Student: The target is a putative lumazine-binding protein from Pseudomonadota: MNEIQTIATAINGYFDLMYEADDSRFPDVFHEASLIHGLREGKLTAWSASEFRDVMRNRPSPASLKSPRDQEILSIEHTLPDLASAKVRVRIGQIGFLDHLTYHRVDGKWLVTSKAFHVAQIFPTGS

The starting binder is a nanobody, numbered sequentially along its chain: QVQLQESGGGLVQPGGSLRLSCAASGFTFPPDAMGWFRQAPGKEREFVAASNQLISTTNYADSVKGRFTISTDNAKNTVYLQMNSLNSGDTAVYYCAATWGYGDRESNPKVYKYWGQGTQVTVSS

Predicted structure:
């Protein structure tokens, strides 16, 4: 059994959630106790899972806008049976994010328990 | 429920100035982007100006560059549109719009989930 492939499958679920923003799938990707941090204008933002879920609800999904889908797994690190991390790029509209994701295996499922994001690039209008 | 409330519209002479305001409320976190659109009778809604706080950008339609200035007061969750050197082509209903997490050049109305009711600006000779 290849646990890296299992974690990569979980990350693909994360990418699907970011693109489709299907709210019913949020608990399949994020643990309810997860924390999300990011820098915005040099200020640290900290969200609970429920707050981040609300952020996603308050915008149209990239899929609904037929936005280009652009995502990549940069690295996966699996060091203990129930602990992993990943670095990924994900496009949301015209903003490319770099995300650091911490995963725990909870009740047999790999769930995000921490997300740190940063704006990494801005895509030109029309691309 | 997120709500946007425009104010400051009215009647103004050509060459005059007007400042529109839009207060946003009913959210857990402030919007990342706020913008202004306008619609004249018989025409499609068109982009005027937008500010994106996530990426620190502003964008203007070519027809208003140099005459209009968008600004924000984050403490009040309010965006302003200062309109100078007004002409009859600026007569329209002006709409405020808000969204989260999208890029610069927020000229596409489809990226905005929330809209105000609009405020009328009339430039008469």

Tutor: All structures and binding effects here are predicted by computation rather than measured in a laboratory.

Student: What does Tyr102Gly/Val111Met/Tyr114Thr do to the binder's CDR3 loop? Tyr102 packs against the target's Arg59, Leu65, Ile92 and Gly93 and hydrogen-bonds to the Pro60 backbone. Val111 grazes Pro60 and Leu65, while Tyr114 hydrogen-bonds to Asn58.

Tutor: The predicted effect is strongly negative, and the binder cannot be placed reliably. Losing the well-connected Tyr102 ring is a plausible cause, though three substitutions come together.

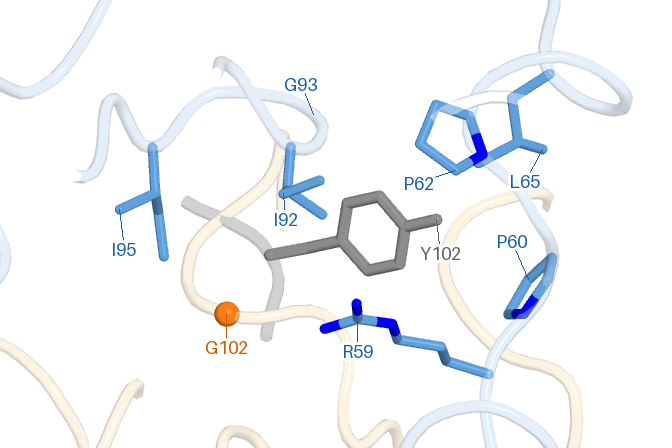
Tyr102Gly overlaid on the parent pose near Arg59, Leu65 and Ile92, with the old side chain gray, the new residue orange and target residues blue. These views use one predicted model apiece and draw its polar contacts as dashes; some don't hold up in repeat predictions, and the text doesn't count them.

Student: And Gly101Ala/Tyr102Phe? Gly101 lightly touches the target's Arg59, Ile92 and Ile95.

Tutor: This mutant is far less likely to bind, by the model, and its position is uncertain. Phenylalanine lacks tyrosine's hydroxyl, and alanine restricts backbone shapes that glycine allows. Either could matter.

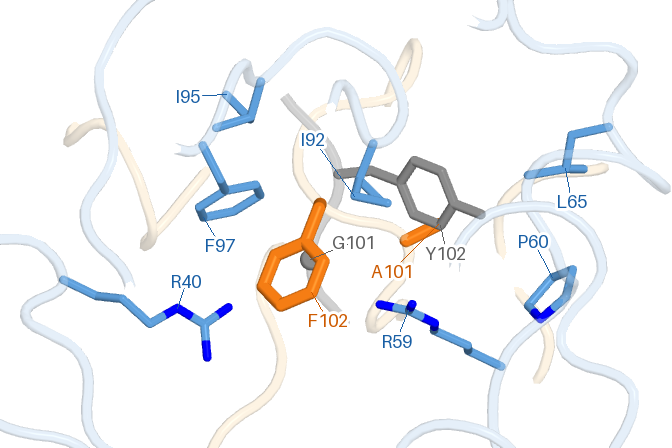
Gly101Ala/Tyr102Phe near the target's Arg59, Pro60, Ile92 and Ile95.

Student: What about Asp32Pro/Gly101Ser? Asp32, in CDR1, forms a salt bridge with the target's Arg40.

Tutor: It is predicted to destabilize the complex greatly, again leaving no dependable pose. Proline cannot pair with arginine's charge, and serine may crowd position 101.

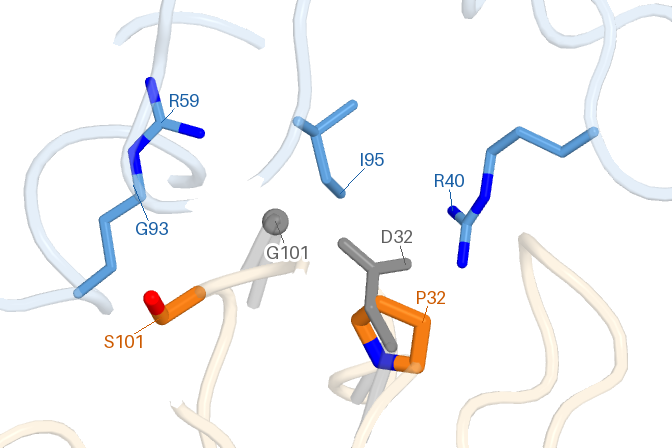
Asp32Pro/Gly101Ser overlaid on the parent pose beside the target's Arg40, Arg59 and Ile95.

Student: How does Phe29Val/Arg105Tyr/Tyr114Phe fare? On the target, Phe29 rests against Trp47 and Glu51, Arg105 against Thr125, and Tyr114 against Asn58.

Tutor: The predicted effect is positive, so this becomes the parent sequence. Val29 keeps both contacts and adds the target's Val55, Tyr105 lies against Leu65, Ser67 and Gln94, and Phe114 stays on Asn58 without the hydrogen bond. Broader packing may explain the gain, but no substitution earns the credit alone.

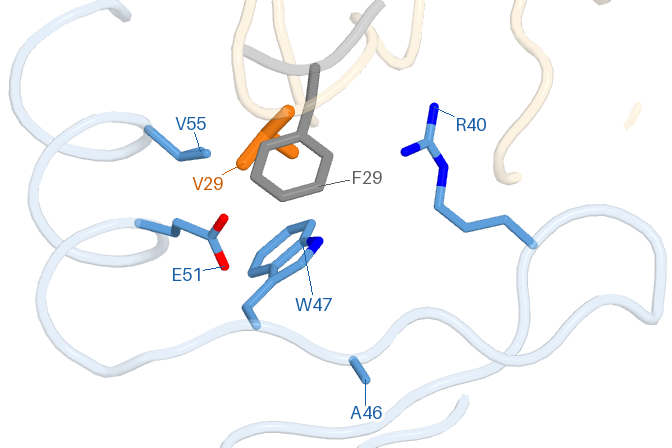
Phe29Val beside the target's Trp47, Glu51 and Val55.

Student: And Val29Tyr/Asp32Trp/Trp100Val? Besides those Val29 and Asp32 contacts, this involves Trp100, which sits against the target's Val55 and Asn58.

Tutor: The model makes binding much less likely and finds no trustworthy arrangement. Added bulk in CDR1, removal of the salt bridge's negative charge and a smaller surface at 100 could all contribute.

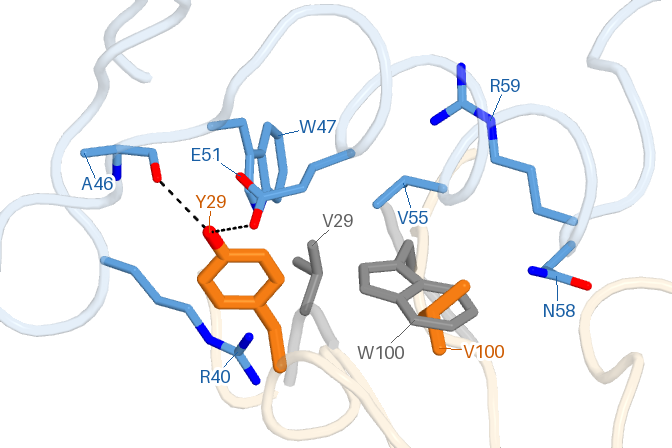
Val29Tyr and Trp100Val near the target's Trp47, Glu51, Val55 and Asn58.

Student: What happens with Gln53Arg/Asp104Gly? Gln53, in CDR2, leans on the target's Glu41, and Asp104 hydrogen-bonds to Thr125.

Tutor: This pair is predicted to stabilize the complex greatly and is carried forward. Arg53 adds a backbone-to-backbone hydrogen bond with the target's Glu41, while Gly104 only brushes Gln94. The binder's Leu54 gains Arg40, and Tyr102 gains Pro62 and a bond to the Ser61 backbone, though two CDR1 contacts go. A positive charge may suit Glu41, but no salt bridge appears, and glycine may help CDR3 settle.

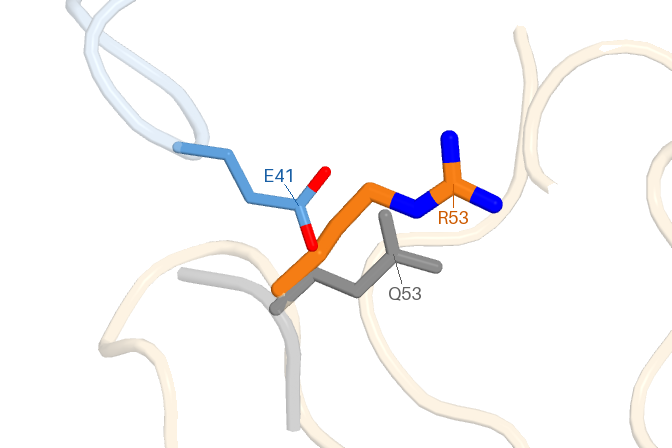
Gln53Arg beside the target's Glu41.

Student: What of Asp32Tyr/Ser56Asp? Asp32 still pairs with the target's Arg40, and Ser56 just reaches Glu41.

Tutor: The predicted effect is large and negative. Tyr32 packs against the target's Trp47 instead of bridging to Arg40, Asp56 puts a negative charge near Glu41, and Arg53 loses its backbone bond. Both substitutions probably worsen the charge match.

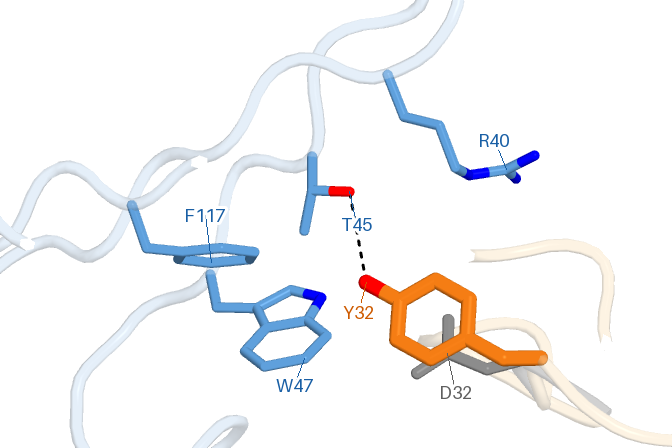
Asp32Tyr near the target's Arg40 and Trp47.

Student: And Gly104Asn/Tyr105Leu? Gly104 skims the target's Gln94, while Tyr105 now covers Leu65, Gly93 and Gln94.

Tutor: The mutant is more likely to bind, by the model, and becomes the parent sequence. Asn104 packs against the target's Gln94 and hydrogen-bonds to the Phe123 backbone, while Leu105 keeps Gly93 and Gln94. The neutral amide's new bond may help offset hydrogen bonds lost by the binder's Tyr102 and Gly103.

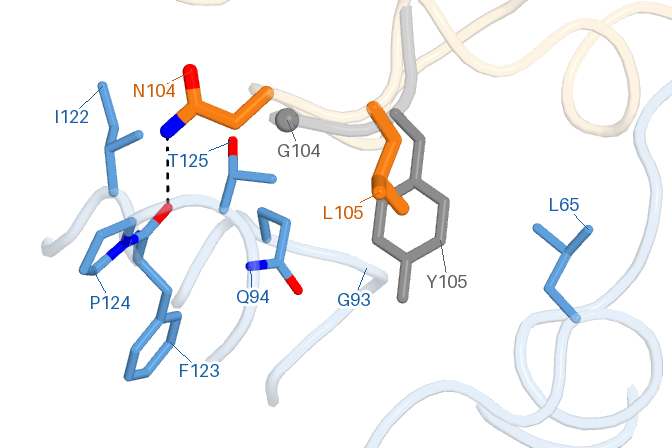
Gly104Asn/Tyr105Leu near the target's Gly93, Gln94 and Phe123.

Student: How about Thr28Val/Tyr102Trp? Thr28 grazes the target's Glu51 and Asp54. Tyr102 lies among Arg59, Pro62, Leu65, Ile92 and Gly93, bonding to the Pro60 and Gln94 backbones.

Tutor: It is predicted to destabilize the complex considerably. Val28 touches the same residues as lightly as before. Trp102 still packs widely but loses the target's Ile92 and the Pro60 hydrogen bond, suggesting that this site suits tyrosine's shape and hydroxyl.

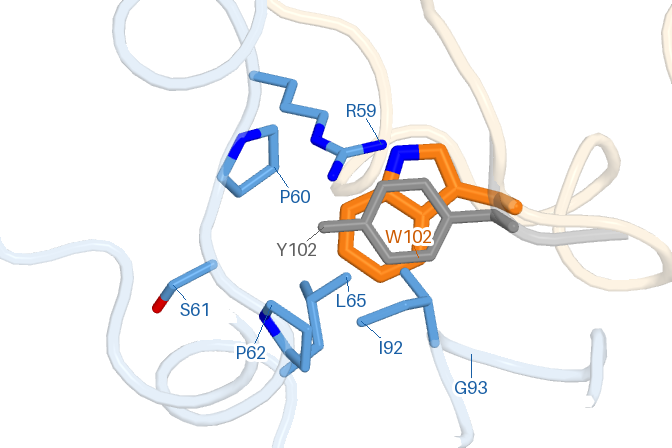
Tyr102Trp among the target's Arg59, Pro60, Leu65 and Ile92.

Student: What does Leu105Tyr/Lys110Arg/Phe114Tyr do? On the target, Leu105 meets Gly93 and Gln94, Lys110 brushes Pro60 and Leu65, and Phe114 rests on Asn58.

Tutor: Binding is far less likely, by the model. Yet Tyr105 adds the target's Leu65 and Ser67, Arg110 bonds to the Ser64 backbone, and Tyr114 bonds to Asn58. Asn104 trades its Phe123 bond for one to Thr125, and Lys113 leaves Arg59, but the contacts do not readily explain so large a drop.

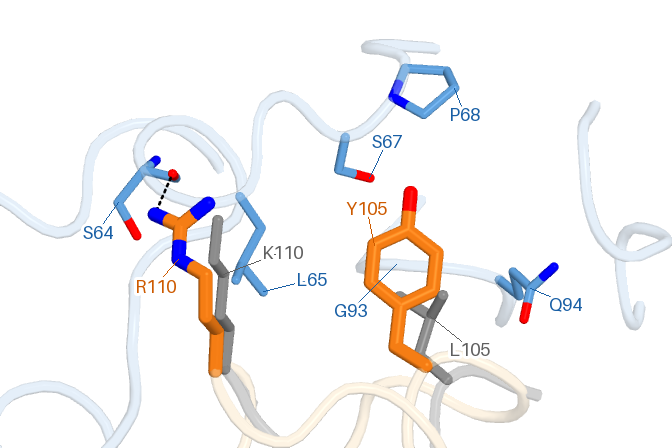
Leu105Tyr and Lys110Arg near the target's Ser64, Leu65, Ser67 and Gln94.

Student: And Leu54Trp/Asn104Met? Leu54 nestles against the target's Arg40, Phe97 and Val119, and Asn104 contacts Gln94 and the Phe123 backbone.

Tutor: Here the predicted effect is strongly negative. Trp54 merely grazes the target's Lys43, and Met104 lands on Glu41, Val119 and Ile122. Tryptophan is probably too large for leucine's place, and methionine cannot replace the amide's hydrogen bond.

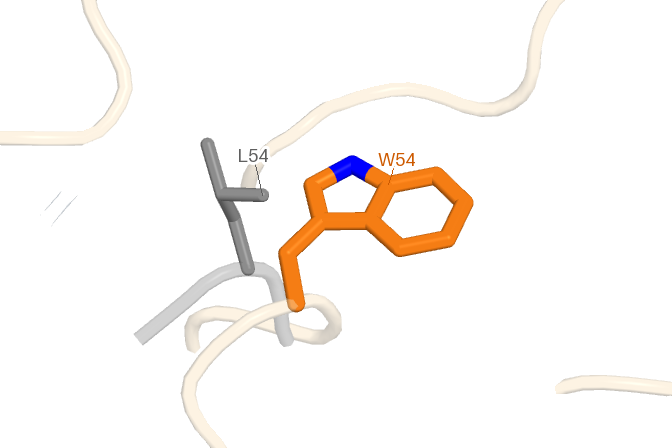
Leu54Trp with the parent binder overlaid on the new pose, and no target residue near enough to draw.

Student: What about Trp100Ile/Lys110Val? Trp100 now spans the target's Trp47, Val55 and Asn58, while Lys110 has only its light contacts.

Tutor: The pair is predicted to destabilize the complex substantially. Val110 packs against the target's Leu65, but Ile100 no longer reaches Trp47. As with valine earlier, a small branched side chain may be a poor substitute for the broad ring.

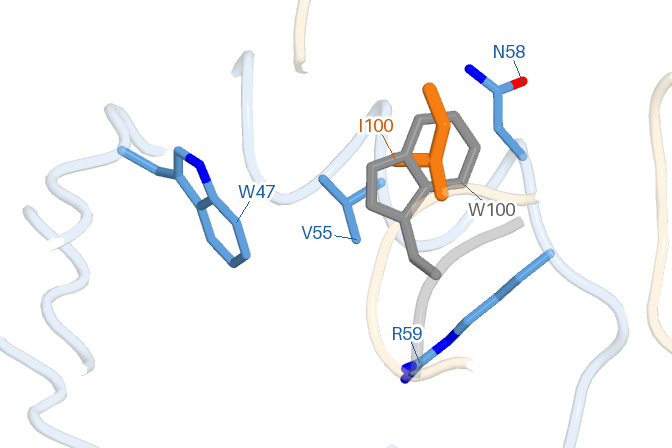
Trp100Ile near the target's Trp47, Val55 and Asn58.

Student: How does Arg53Lys/Ile55Asn/Phe114Leu compare? Arg53 contacts the target's Glu41, Ile55 packs against Ile95, Val119 and Ile122, and Phe114 against Asn58.

Tutor: It is less likely to bind, by the model. Lys53 and Leu114 keep their predecessors' contacts, but Asn55 retains only a faint touch on the target's Ile122. A polar amide facing that hydrophobic patch is the likeliest cost.

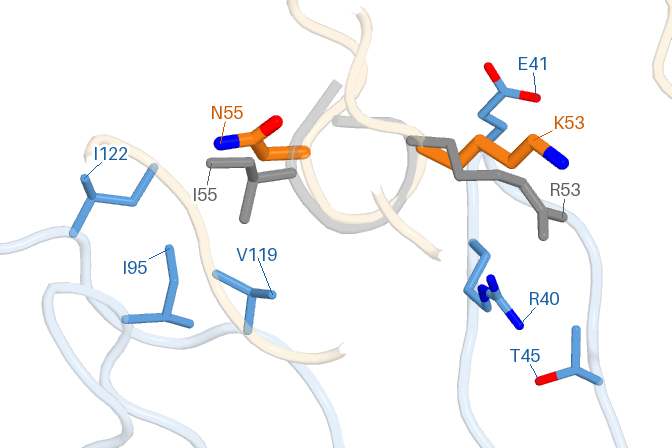
Arg53Lys and Ile55Asn near the target's Glu41, Ile95, Val119 and Ile122.

Student: And Gly103Thr/Phe114Gln? Gly103 sits lightly against the target's Gln94 and Ile95, with Phe114 on Asn58.

Tutor: The predicted effect is negative. Thr103 packs against the target's Gln94 and Gln114 hydrogen-bonds to Asn58, but Asn104 loses its Phe123 bond and Leu105 loses its packing. Threonine may displace its neighbors in the loop.

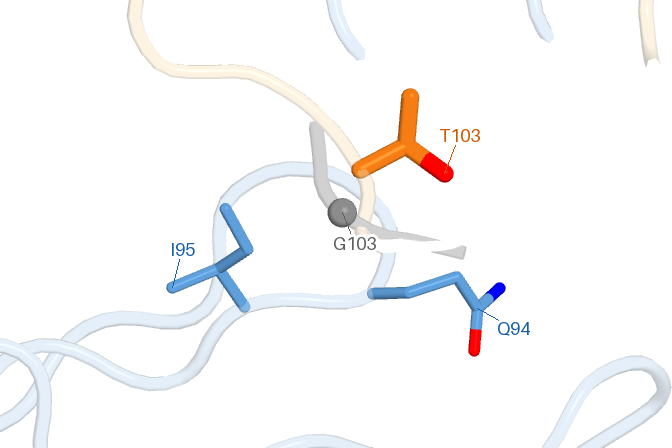
Gly103Thr beside the target's Gln94 and Ile95.

Student: What follows from Arg53Trp/Ser56Arg? Arg53 has its backbone bond to the target's Glu41, which Ser56 only skims.

Tutor: A large destabilization of the complex is predicted. Trp53 stays against the target's Glu41 without that bond, and Arg56 forms no salt bridge. Leu54 leaves Arg40 and Trp100 leaves Trp47, so the added bulk may shift the binder despite new CDR1 backbone bonds to Arg40.

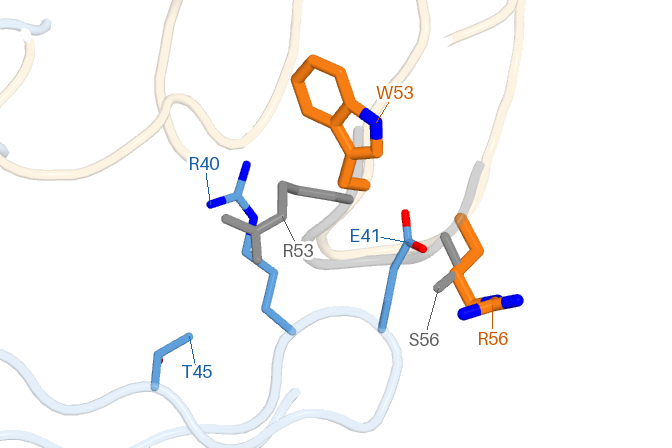
Arg53Trp/Ser56Arg near the target's Arg40 and Glu41.

Student: And Val29Ile/Leu54Val/Ser56Gly? On the target, Val29 now contacts Trp47 and Glu51, Leu54 meets Arg40, Phe97 and Val119, and Ser56 brushes Glu41.

Tutor: This mutant is much less likely to bind, by the model. Ile29 adds the target's Val55, but Val54 keeps only Arg40, Gly56 makes no lasting contact, and Trp100 loses Trp47. Valine seems too short at 54, where tryptophan seemed too large.

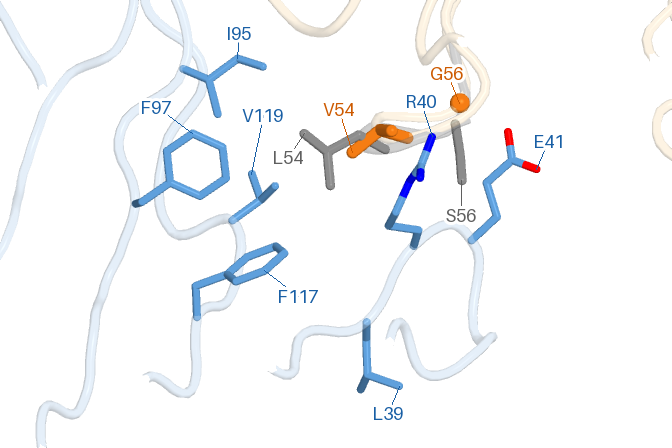
Leu54Val and Ser56Gly near the target's Arg40, Glu41, Phe97 and Val119.

Student: Which design comes out best?

Tutor: The one carrying Phe29Val/Gln53Arg/Asp104Asn/Arg105Leu/Tyr114Phe relative to the start. It is far more likely to bind, by the model, and its interface is predicted with confidence.

Its sequence is: QVQLQESGGGLVQPGGSLRLSCAASGFTVPPDAMGWFRQAPGKEREFVAASNRLISTTNYADSVKGRFTISTDNAKNTVYLQMNSLNSGDTAVYYCAATWGYGNLESNPKVYKFWGQGTQVTVSS

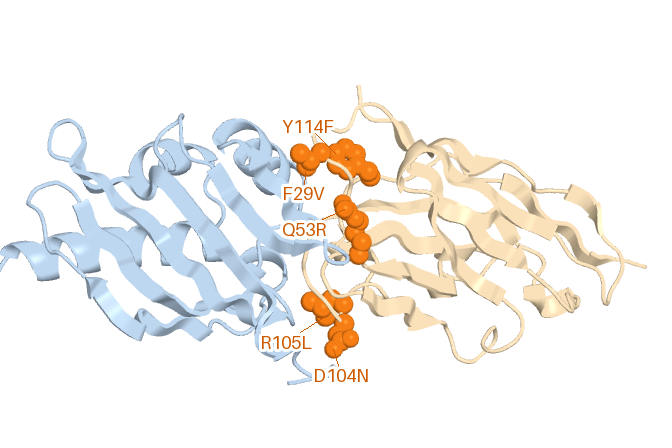
The final complex, with the target pale blue, the binder pale orange and side chains that differ from the start as orange spheres.

Student: So what does this target want from a binder?

Tutor: The predictions favor tyrosine at binder position 102, packed among the target's Arg59, Pro62, Leu65, Ile92 and Gly93 and bonded to the Pro60 backbone. They favor a broad ring at 100 against Trp47, Val55 and Asn58, and leucine at 54 and isoleucine at 55 on the hydrophobic patch of Ile95, Phe97, Val119 and Ile122.

The favored polar partners are the binder's Asp32 for the target's Arg40, Arg53 beside Glu41, and Asn104 for the Phe123 backbone. The binder's Val29, Leu105 and Phe114 add packing around them.

Since substitutions always come in groups, each preference is an inference. Still, the predictions argue against replacing the binder's glycines at 101 and 103, resizing Leu54, making position 55 polar, removing Asp32's charge, or placing an acid near the target's Glu41. They also disfavor gaining peripheral contacts at the expense of these central ones.